# A nanobody on the helical face of a RelE/ParE toxin

An aspartate sits among leucines and isoleucines on a helical face of this target, a charge at the edge of an otherwise oily patch. The target is a type II toxin-antitoxin system RelE/ParE family toxin from Cytophagales, and the binder is a nanobody (VHH). Every structure here, like every gain, loss or tie, is a computed estimate rather than a measurement.

Target sequence: MDYEIVIKPDAEIDIRDAVKWYEDKKEGLGLRFIKELDQKLIKIRNQPLLYQKRYKLVRMAILSVFKEAIHFTVEENRVYVHAVLATARDPKIWNKLS

Starting nanobody: QVQLQESGGGLEQPGGSLRLSCATSGVTGEILAMGWYRQAPGKQRELVATFLGTWIKIYADFVEGRFTISRDNAKNTVYLQMNGLRPEDTAVYYCHAEYGDESDDGSEEYWGQGTQVTVSS

Predicted complex (target, then binder):
């Protein structure tokens, strides 16, 4: 059973800011970030309860390459994404992707 | 082969409305971006509105809330609802899509042939 992803306004701003930040470092990095984010959101949507609660009701998933953390809650059949925040933005990440 | 087919352009009066459609076929990867650009005579092509991935929309500042991008994922179709049209919106509007390769290293971008939007008074 698939959950519905709901991107909250603050998370939308986070994502747009991250896309801009990566694109400023190298042309095309923003879209590569979106690709990994989208793939992770699909995995969360399919099995959101596999991710442990970290504080209050908030769960986290960390992108493997870009190391951004997706902060979300699960209510009924919906996944609410509250924030997408850098855990670290290591320059080696985009050097490897080039 | 990915192909993009625009429709819905035409002639309209200032303040009028048009709805553009872009259907895609031949998809071989994940959609990274899908949306609309425009080019007026003597100007550079510029972004109007686009989806980034499945859930994010971006609009150019000049849209000023007048245009709305939407999509029907089952039909692989993106739409641009254009309201409050102005003469400066006159341009060829191009559908644009960017798809990721099987690897995470690259992407392919595709353009439609364009549809003319003309707003005159």
């Amino acid at each position: 059973m698939d959950y519905e992803i709901v991107i909250k306004p603050d998370a939308e701003i986070d994502i747009r800011d991250a896309v801009k930040w990566y694109e400023d470092k190298k042309e095309g990095l923003g879209l590569r970030f979106i690709k990994e984010l989208d793939q992770k959101l699909i995995k969360i949507r399919n099995q959101p309860l596999l991710y442990q609660k970290r504080y209050k009701l908030v769960r986290m998933a960390i992108l493997s390459v870009f190391k951004e953390a997706i902060h979300f809650t699960v209510e009924e059949n919906r996944v609410y994404v509250h924030a997408v925040l850098a855990t670290a933005r290591d320059p080696k990440i985009w050097n490897k992707l080039s | 082969q990915v192909q993009l087919q625009e429709s819905g352009g035409g002639l309209e009066q200032p303040g009028g409305s048009l709805r553009l459609s872009c259907a895609t076929s031949g998809v071989t990867g994940e959609i990274l971006a899908m949306g609309w650009y425009r080019q007026a005579p003597g100007k550079q092509r510029e972004l109007v509105a686009t989806f980034l991935g499945t859930w994010i929309k971006i609009y150019a500042d000049f849209v000023e809330g007048r245009f709305t991008i939407s999509r029907d994922n089952a039909k692989n179709t993106v739409y641009l609802q254009m309201n409050g049209l102005r003469p400066e919106d006159t341009a060829v509007y191009y559908c644009h899509a960017e798809y990721g390769d099987e690897s995470d290293d690259g992407s392919e971008e595709y353009w439609g042939q364009g549809t003319q939007v003309t707003v005159s008074s």

Numbering is sequential along each chain and follows no antibody scheme. The aspartate is target D38, and the nanobody's CDR2 lies across it, with W55 reaching target I5, I7, L41 and I42. CDR1 and CDR3 meet the same helix around target L31, R32 and K35. Each trial mutates the parent, the best nanobody so far.

## 1. E30Q

E30 in CDR1 hydrogen-bonds to target Q39 but lies near the like charge of D38. With E30Q, the nanobody is a better predicted binder and becomes the parent.

Glutamine keeps that bond, adds one to the backbone of target K35, and rests against both residues, although binder D105 loses its salt bridge to target R32. The likely gain comes from removing repulsion while supplying a hydrogen-bond donor.

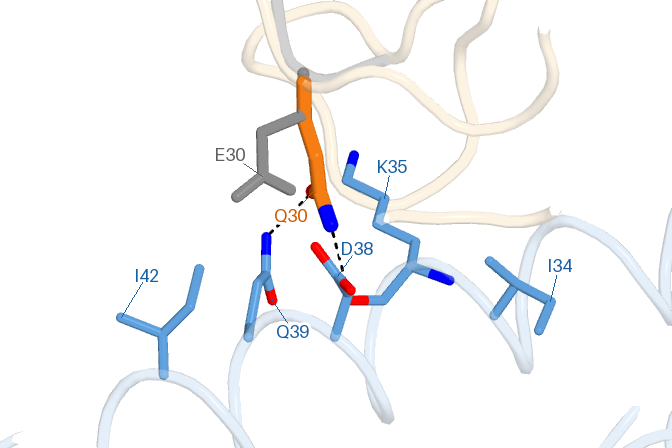
E30Q beside target K35, D38 and Q39, with the old side chain gray, the new one orange and target residues blue. Each close-up shows one of several predicted models, with close polar atoms joined by dashes; the discussion ignores those that don't recur across predictions.

## 2. G53Y, I58R and S103G

In CDR2, G53 grazes target I34 and D38, and I58 lies against R16. In CDR3, the backbone of S103 bonds to target K35. Together, G53Y, I58R and S103G rank far lower, and the parent stays.

No reliable bound arrangement emerges. Tyrosine may crowd the helix, and arginine may repel target R16, but this trial cannot separate the mutations.

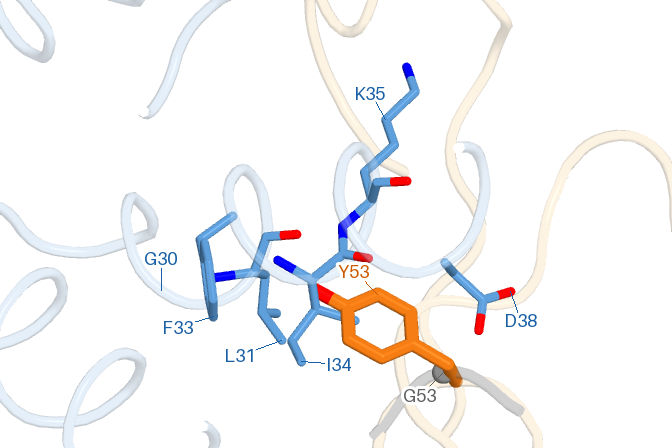
G53Y laid onto the parent's pose, near target I34, K35 and D38.

## 3. L32V, A33I and D105F

L32V and A33I alter CDR1, where L32 rests on target K35 and A33 skims L31. D105F replaces a CDR3 residue in light contact with target R32. The variant comes out far behind in the prediction and is dropped.

Its placement on the toxin is uncertain. Adjacent β-branched residues might distort CDR1, though the new phenylalanine could also be responsible.

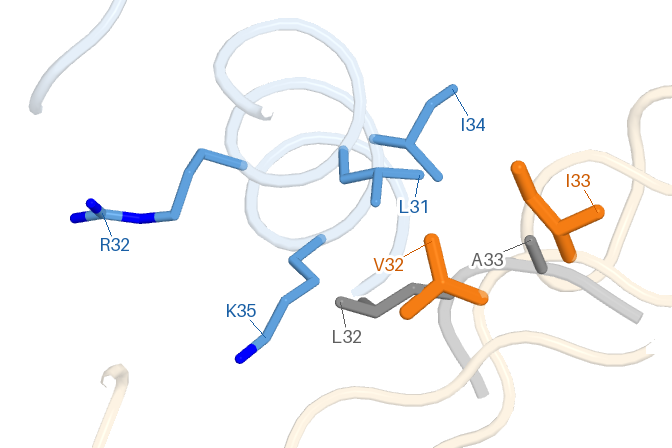
L32V and A33I with target L31, R32, I34 and K35.

## 4. L32K

L32K changes only the leucine lying against target K35. The result is a much poorer predicted binder, so leucine remains.

The complex cannot be modelled with confidence. Leucine can cover the hydrocarbon stem of a lysine without opposing its charge, whereas a second lysine plausibly brings repulsion.

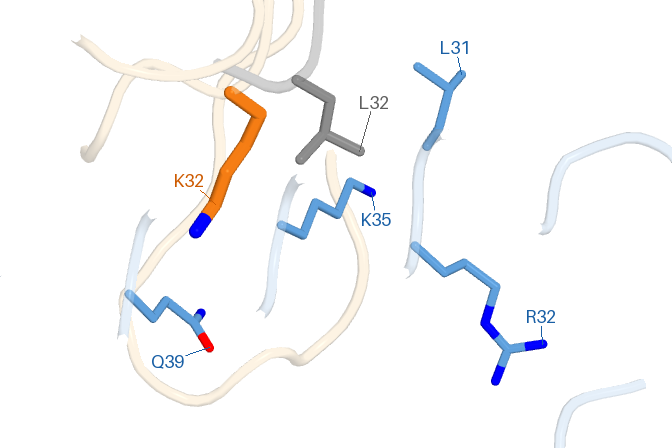
L32K near target L31, R32, K35 and Q39.

## 5. T54L, I56V and D101N

T54 in CDR2 bonds to target D38 through both backbone and side chain, and nearby I56 touches target I15. The backbone of D101 in CDR3 bonds to target K35. The combination of T54L, I56V and D101N ranks higher, and all three are carried forward.

L54 gives up the side-chain bond, keeps the backbone one and settles against target D38 and I42. V56 and N101 preserve their predecessors' contacts. Elsewhere, binder L32 gains target L31, while S103 loses its bond to K35. Added nonpolar contact may explain the advance, but no mutation can be credited alone.

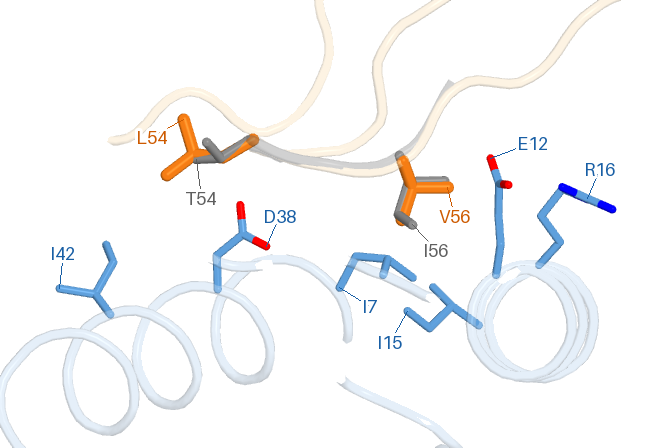
I56V and T54L with target I7, I15, D38 and I42.

## 6. G53Y

G53Y, now alone, replaces the glycine that brushes target I34 and D38. It falls far behind the parent in the prediction and is discarded.

Again there is no dependable pose, so this mutation suffices for a loss like that of trial 2. The loop probably passes too close to the helix to admit a ring, or needs glycine's backbone freedom.

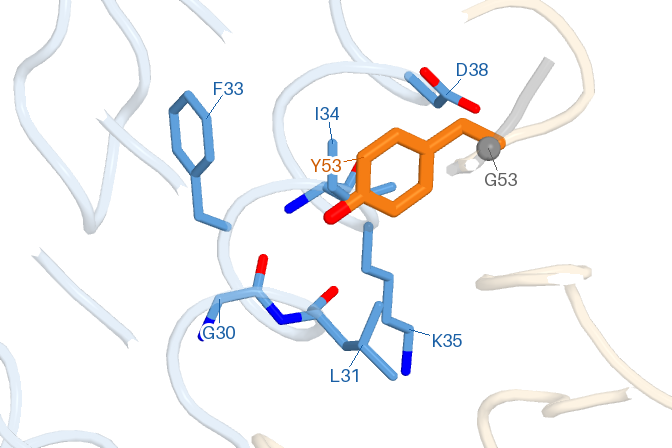
G53Y superimposed on the parent's pose beside target L31, I34 and D38.

## 7. L54R and D105G

L54R replaces the leucine against target D38 and I42. D105G removes the side chain of a residue that now leans on target R32 and bonds to it through the backbone. This pair ranks much lower and is not kept.

R54 retains the leucine's contacts and even forms a salt bridge with target D38. G105, however, only grazes target K35, and binder D104 loses its backbone bond to that lysine. A loosened CDR3, or the cost of partly burying arginine, may outweigh the new ion pair.

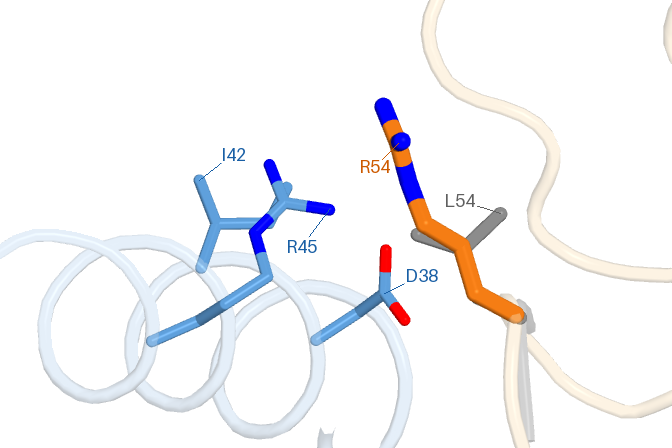
L54R with target D38, I42 and R45.

## 8. D104Y

D104 in CDR3 makes a backbone hydrogen bond to target K35. D104Y gives a poorer predicted binder, leaving the parent in place.

Tyrosine lies against target R32, but the bond is gone, as is the contact between binder L32 and target L31. The ring may shift the loop, and its introduction removes a negative charge from a basic neighborhood.

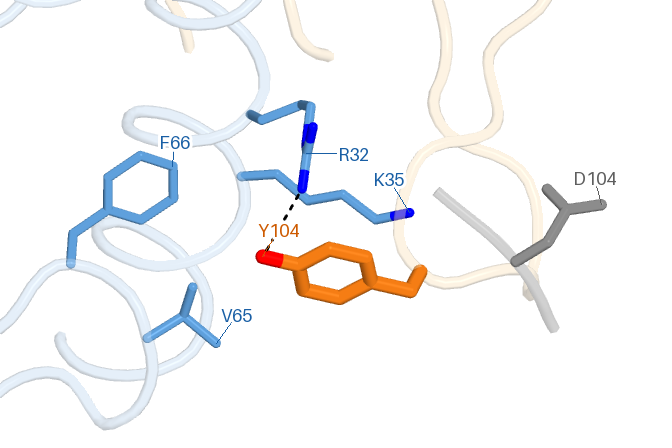
D104Y near target R32, K35, V65 and F66.

## 9. Q30R and A33K

Q30R and A33K put positive charges into CDR1, where Q30 bonds to target K35 and Q39 and A33 just reaches L31. The prediction puts this variant behind, and it is set aside.

R30 still touches target K35 but loses the hydrogen bonds and brings like charges together. K33 meets target L31, while binder L32 and E98 lose that leucine and L52 loses target V19. Repulsion and disturbed packing may both contribute.

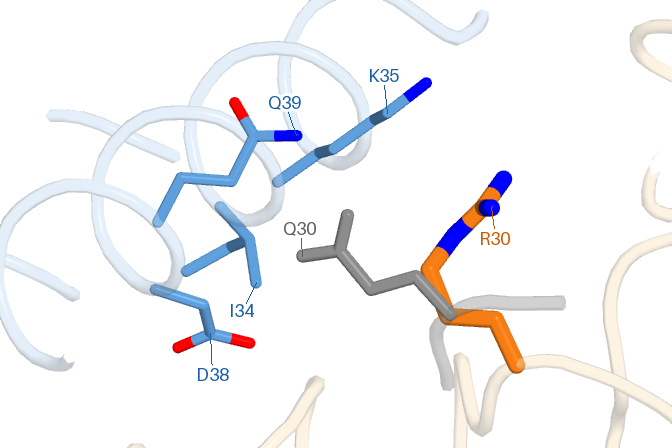
Q30R beside target I34, K35, D38 and Q39.

## 10. L32R and E98A

L32 covers target L31 and K35, and E98 in CDR3 also touches L31. With L32R and E98A, the design ranks lower, and neither is retained.

The new arginine lies against target K35, close to its charge, and A98 has no lasting contact. Binder Q30 also loses its hydrogen bonds. As in trial 4, positive charge seems ill suited to position 32, though the contacts do not explain why this loss is milder.

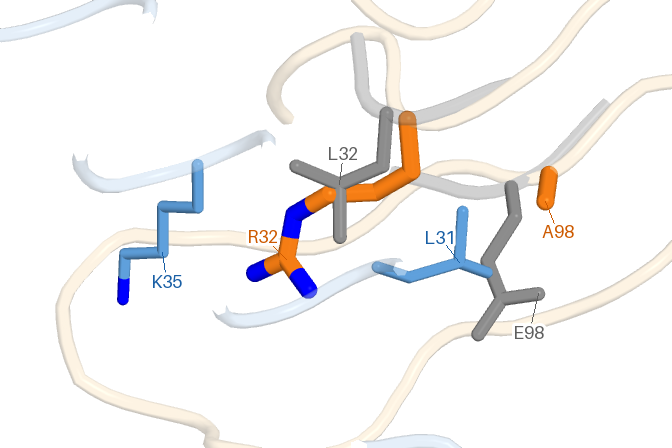
L32R and E98A with target L31 and K35.

## 11. G100K

G100K adds a side chain to a CDR3 position with no persistent target contact. The variant is a far poorer predicted binder, and glycine stays.

No trustworthy pose is available to explain the loss. Glycine may permit a necessary bend, or lysine may approach the like charge of target K35.

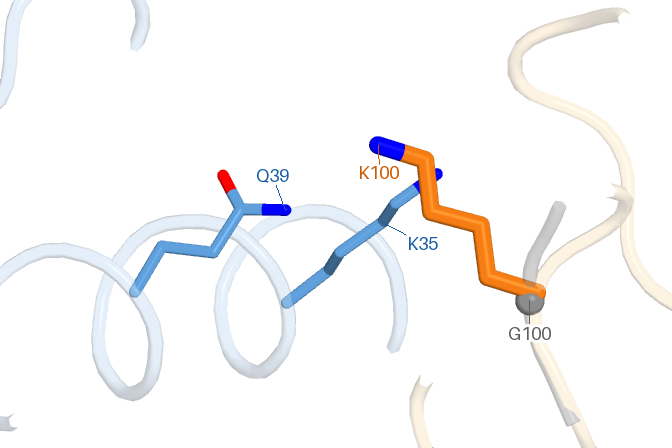
G100K laid onto the parent's pose, near target K35 and Q39.

## 12. L52F and I58L

L52F enlarges the CDR2 leucine that touches target V19 and I34, while I58L reshapes the residue against target R16. The pair comes out far behind in the prediction and is dropped.

F52 keeps target I34 but trades V19 for L31, and L58 still meets R16. The altered contacts suggest that the ring fits poorly, although neither mutation is tested alone.

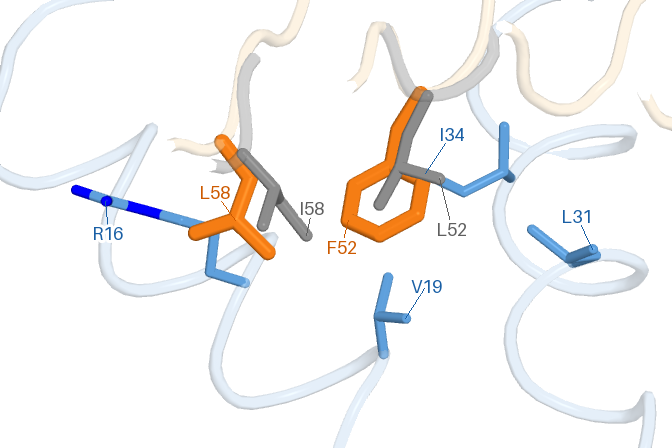
L52F and I58L with target R16, V19, L31 and I34.

## 13. E98V

E98V replaces the CDR3 glutamate lying against target L31. It ranks higher and joins the parent.

Valine touches the same leucine. The benefit probably lies in the character of the contact, since a small hydrocarbon can sit there without drawing a carboxylate away from water.

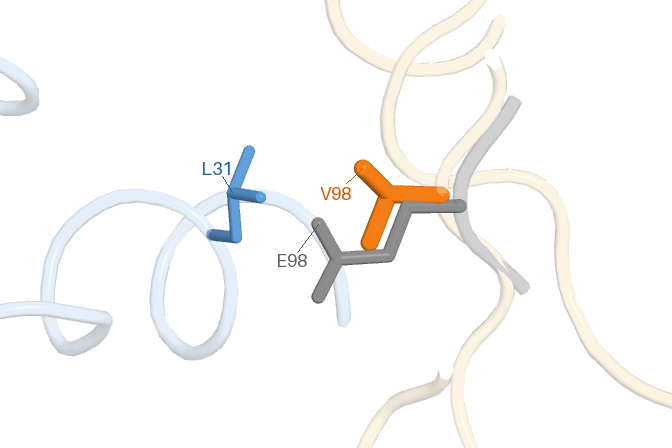
E98V beside target L31.

## 14. A33L and I58Y

A33 in CDR1 makes only glancing contact with target L31, and I58 in CDR2 rests on target R16. A33L with I58Y comes out ahead in the prediction, and both are carried forward.

L33 now sits against target L31, and Y58 against R16. Binder L52 also reaches R16, K57 recovers the backbone bond to it seen in the starting design, and V56 gains target I7. Leucine plausibly fills a gap, and an aromatic ring suits arginine's flat charged group, but their separate shares are unknown.

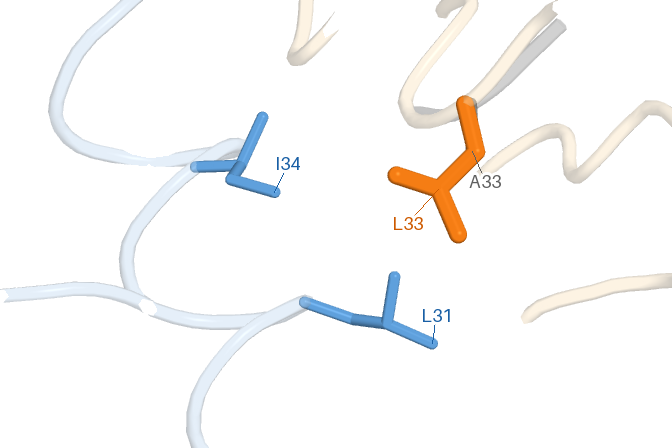
A33L with target L31 and I34.

## 15. E102D

E102D shortens an acidic CDR3 residue that has no stable contact with the toxin. The variant ranks about level with the parent, which is retained.

Aspartate finds no regular partner either. With the charge conserved, side-chain length seems to matter little here.

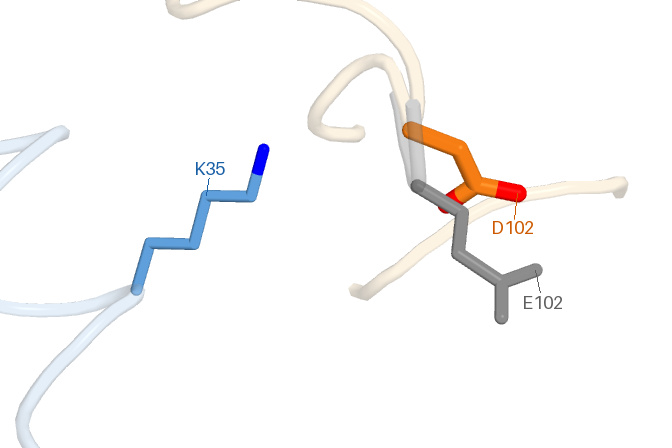
E102D near target K35.

## 16. E108D

E108, farther along CDR3, also lacks a sustained target contact. E108D leaves the prediction essentially unchanged and is not adopted.

D108 likewise stays free of the toxin, which probably explains the tie.

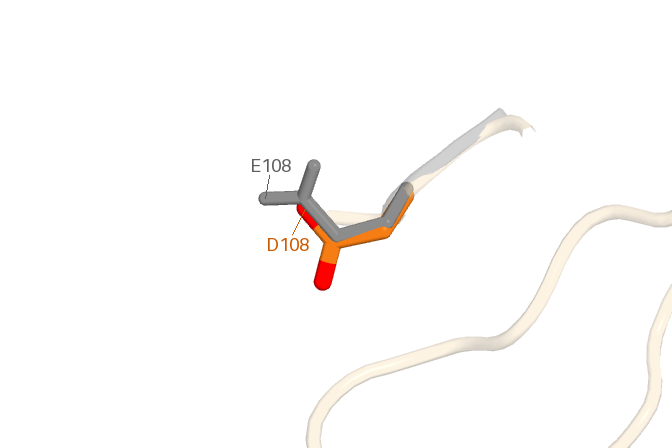
E108D, with no target residue close enough to be drawn.

## 17. G53N, L54V and D105S

G53 skims target I34 and D38, while L54 bonds to D38 through its backbone and touches I42. In this parent, D105 forms a salt bridge with target R32. Combining G53N, L54V and D105S yields a much poorer predicted binder, and the parent stands.

The binding geometry is unresolved. Loss of the glycine is a suspect, given trial 6, but the shorter residue at 54 and the removed charge may also count.

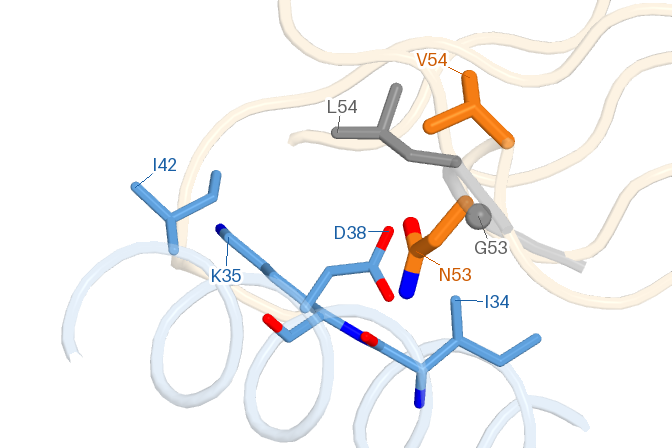
G53N and L54V laid onto the parent's pose, with target I34, K35, D38 and I42.

## 18. L32F, G53H and L54Y

L32F, G53H and L54Y introduce rings where L32 meets target L31 and K35, G53 brushes I34 and D38, and L54 engages D38 and I42. The variant ranks far lower and is discarded.

It has no convincing placement on the toxin. Crowding along the helix is a reasonable inference, though it cannot be assigned to one ring.

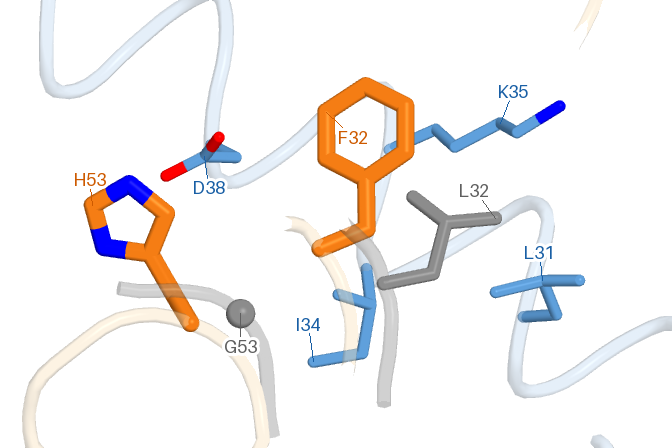
L32F and G53H with target L31, I34, K35 and D38.

## The resulting design and the site's preferences

The best design is that of trial 14, a far better predicted binder than the start, with a confidently modelled interface. It carries E30Q, A33L, T54L, I56V, I58Y, E98V and D101N.

Final sequence: QVQLQESGGGLEQPGGSLRLSCATSGVTGQILLMGWYRQAPGKQRELVATFLGLWVKYYADFVEGRFTISRDNAKNTVYLQMNGLRPEDTAVYYCHAVYGNESDDGSEEYWGQGTQVTVSS

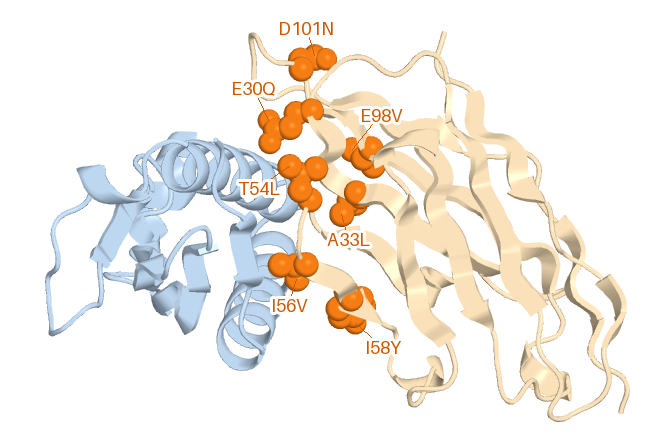
The whole final complex, with the target pale blue, the binder pale orange and side chains that differ from the start as orange spheres.

The predictions favor a largely nonpolar CDR2. W55, never varied, spans target I5, I7, D38, L41 and I42. Around it, binder L54 meets I42, V56 meets I7 and I15, L52 meets I34 and R16, and Y58 lies against R16. Backbone bonds from binder L54 and K57 engage target D38 and R16, so the site's aspartate is accommodated without a positive partner.

Around target L31 and K35, the favored binder residues are leucines at 32 and 33 and valine at 98, although valine's direct contact does not persist in the final model. Position 30 is best served by a neutral amide that bonds to target K35 and Q39. CDR3 adds backbone bonds from N101 and D104 to target K35, and a salt bridge from D105 to target R32.

The predictions disfavor an acid at binder position 30, positive charge in CDR1 near target K35, replacement of G53 or G100, and tyrosine at 104. Rings at 32, 52 or 54 and loss of D105 also accompany poorer predictions, though only alongside other mutations. In these models, the target prefers moderate aliphatic side chains around a central tryptophan, neutral or acidic partners near K35 and R32, and glycine where CDR2 crosses its helix.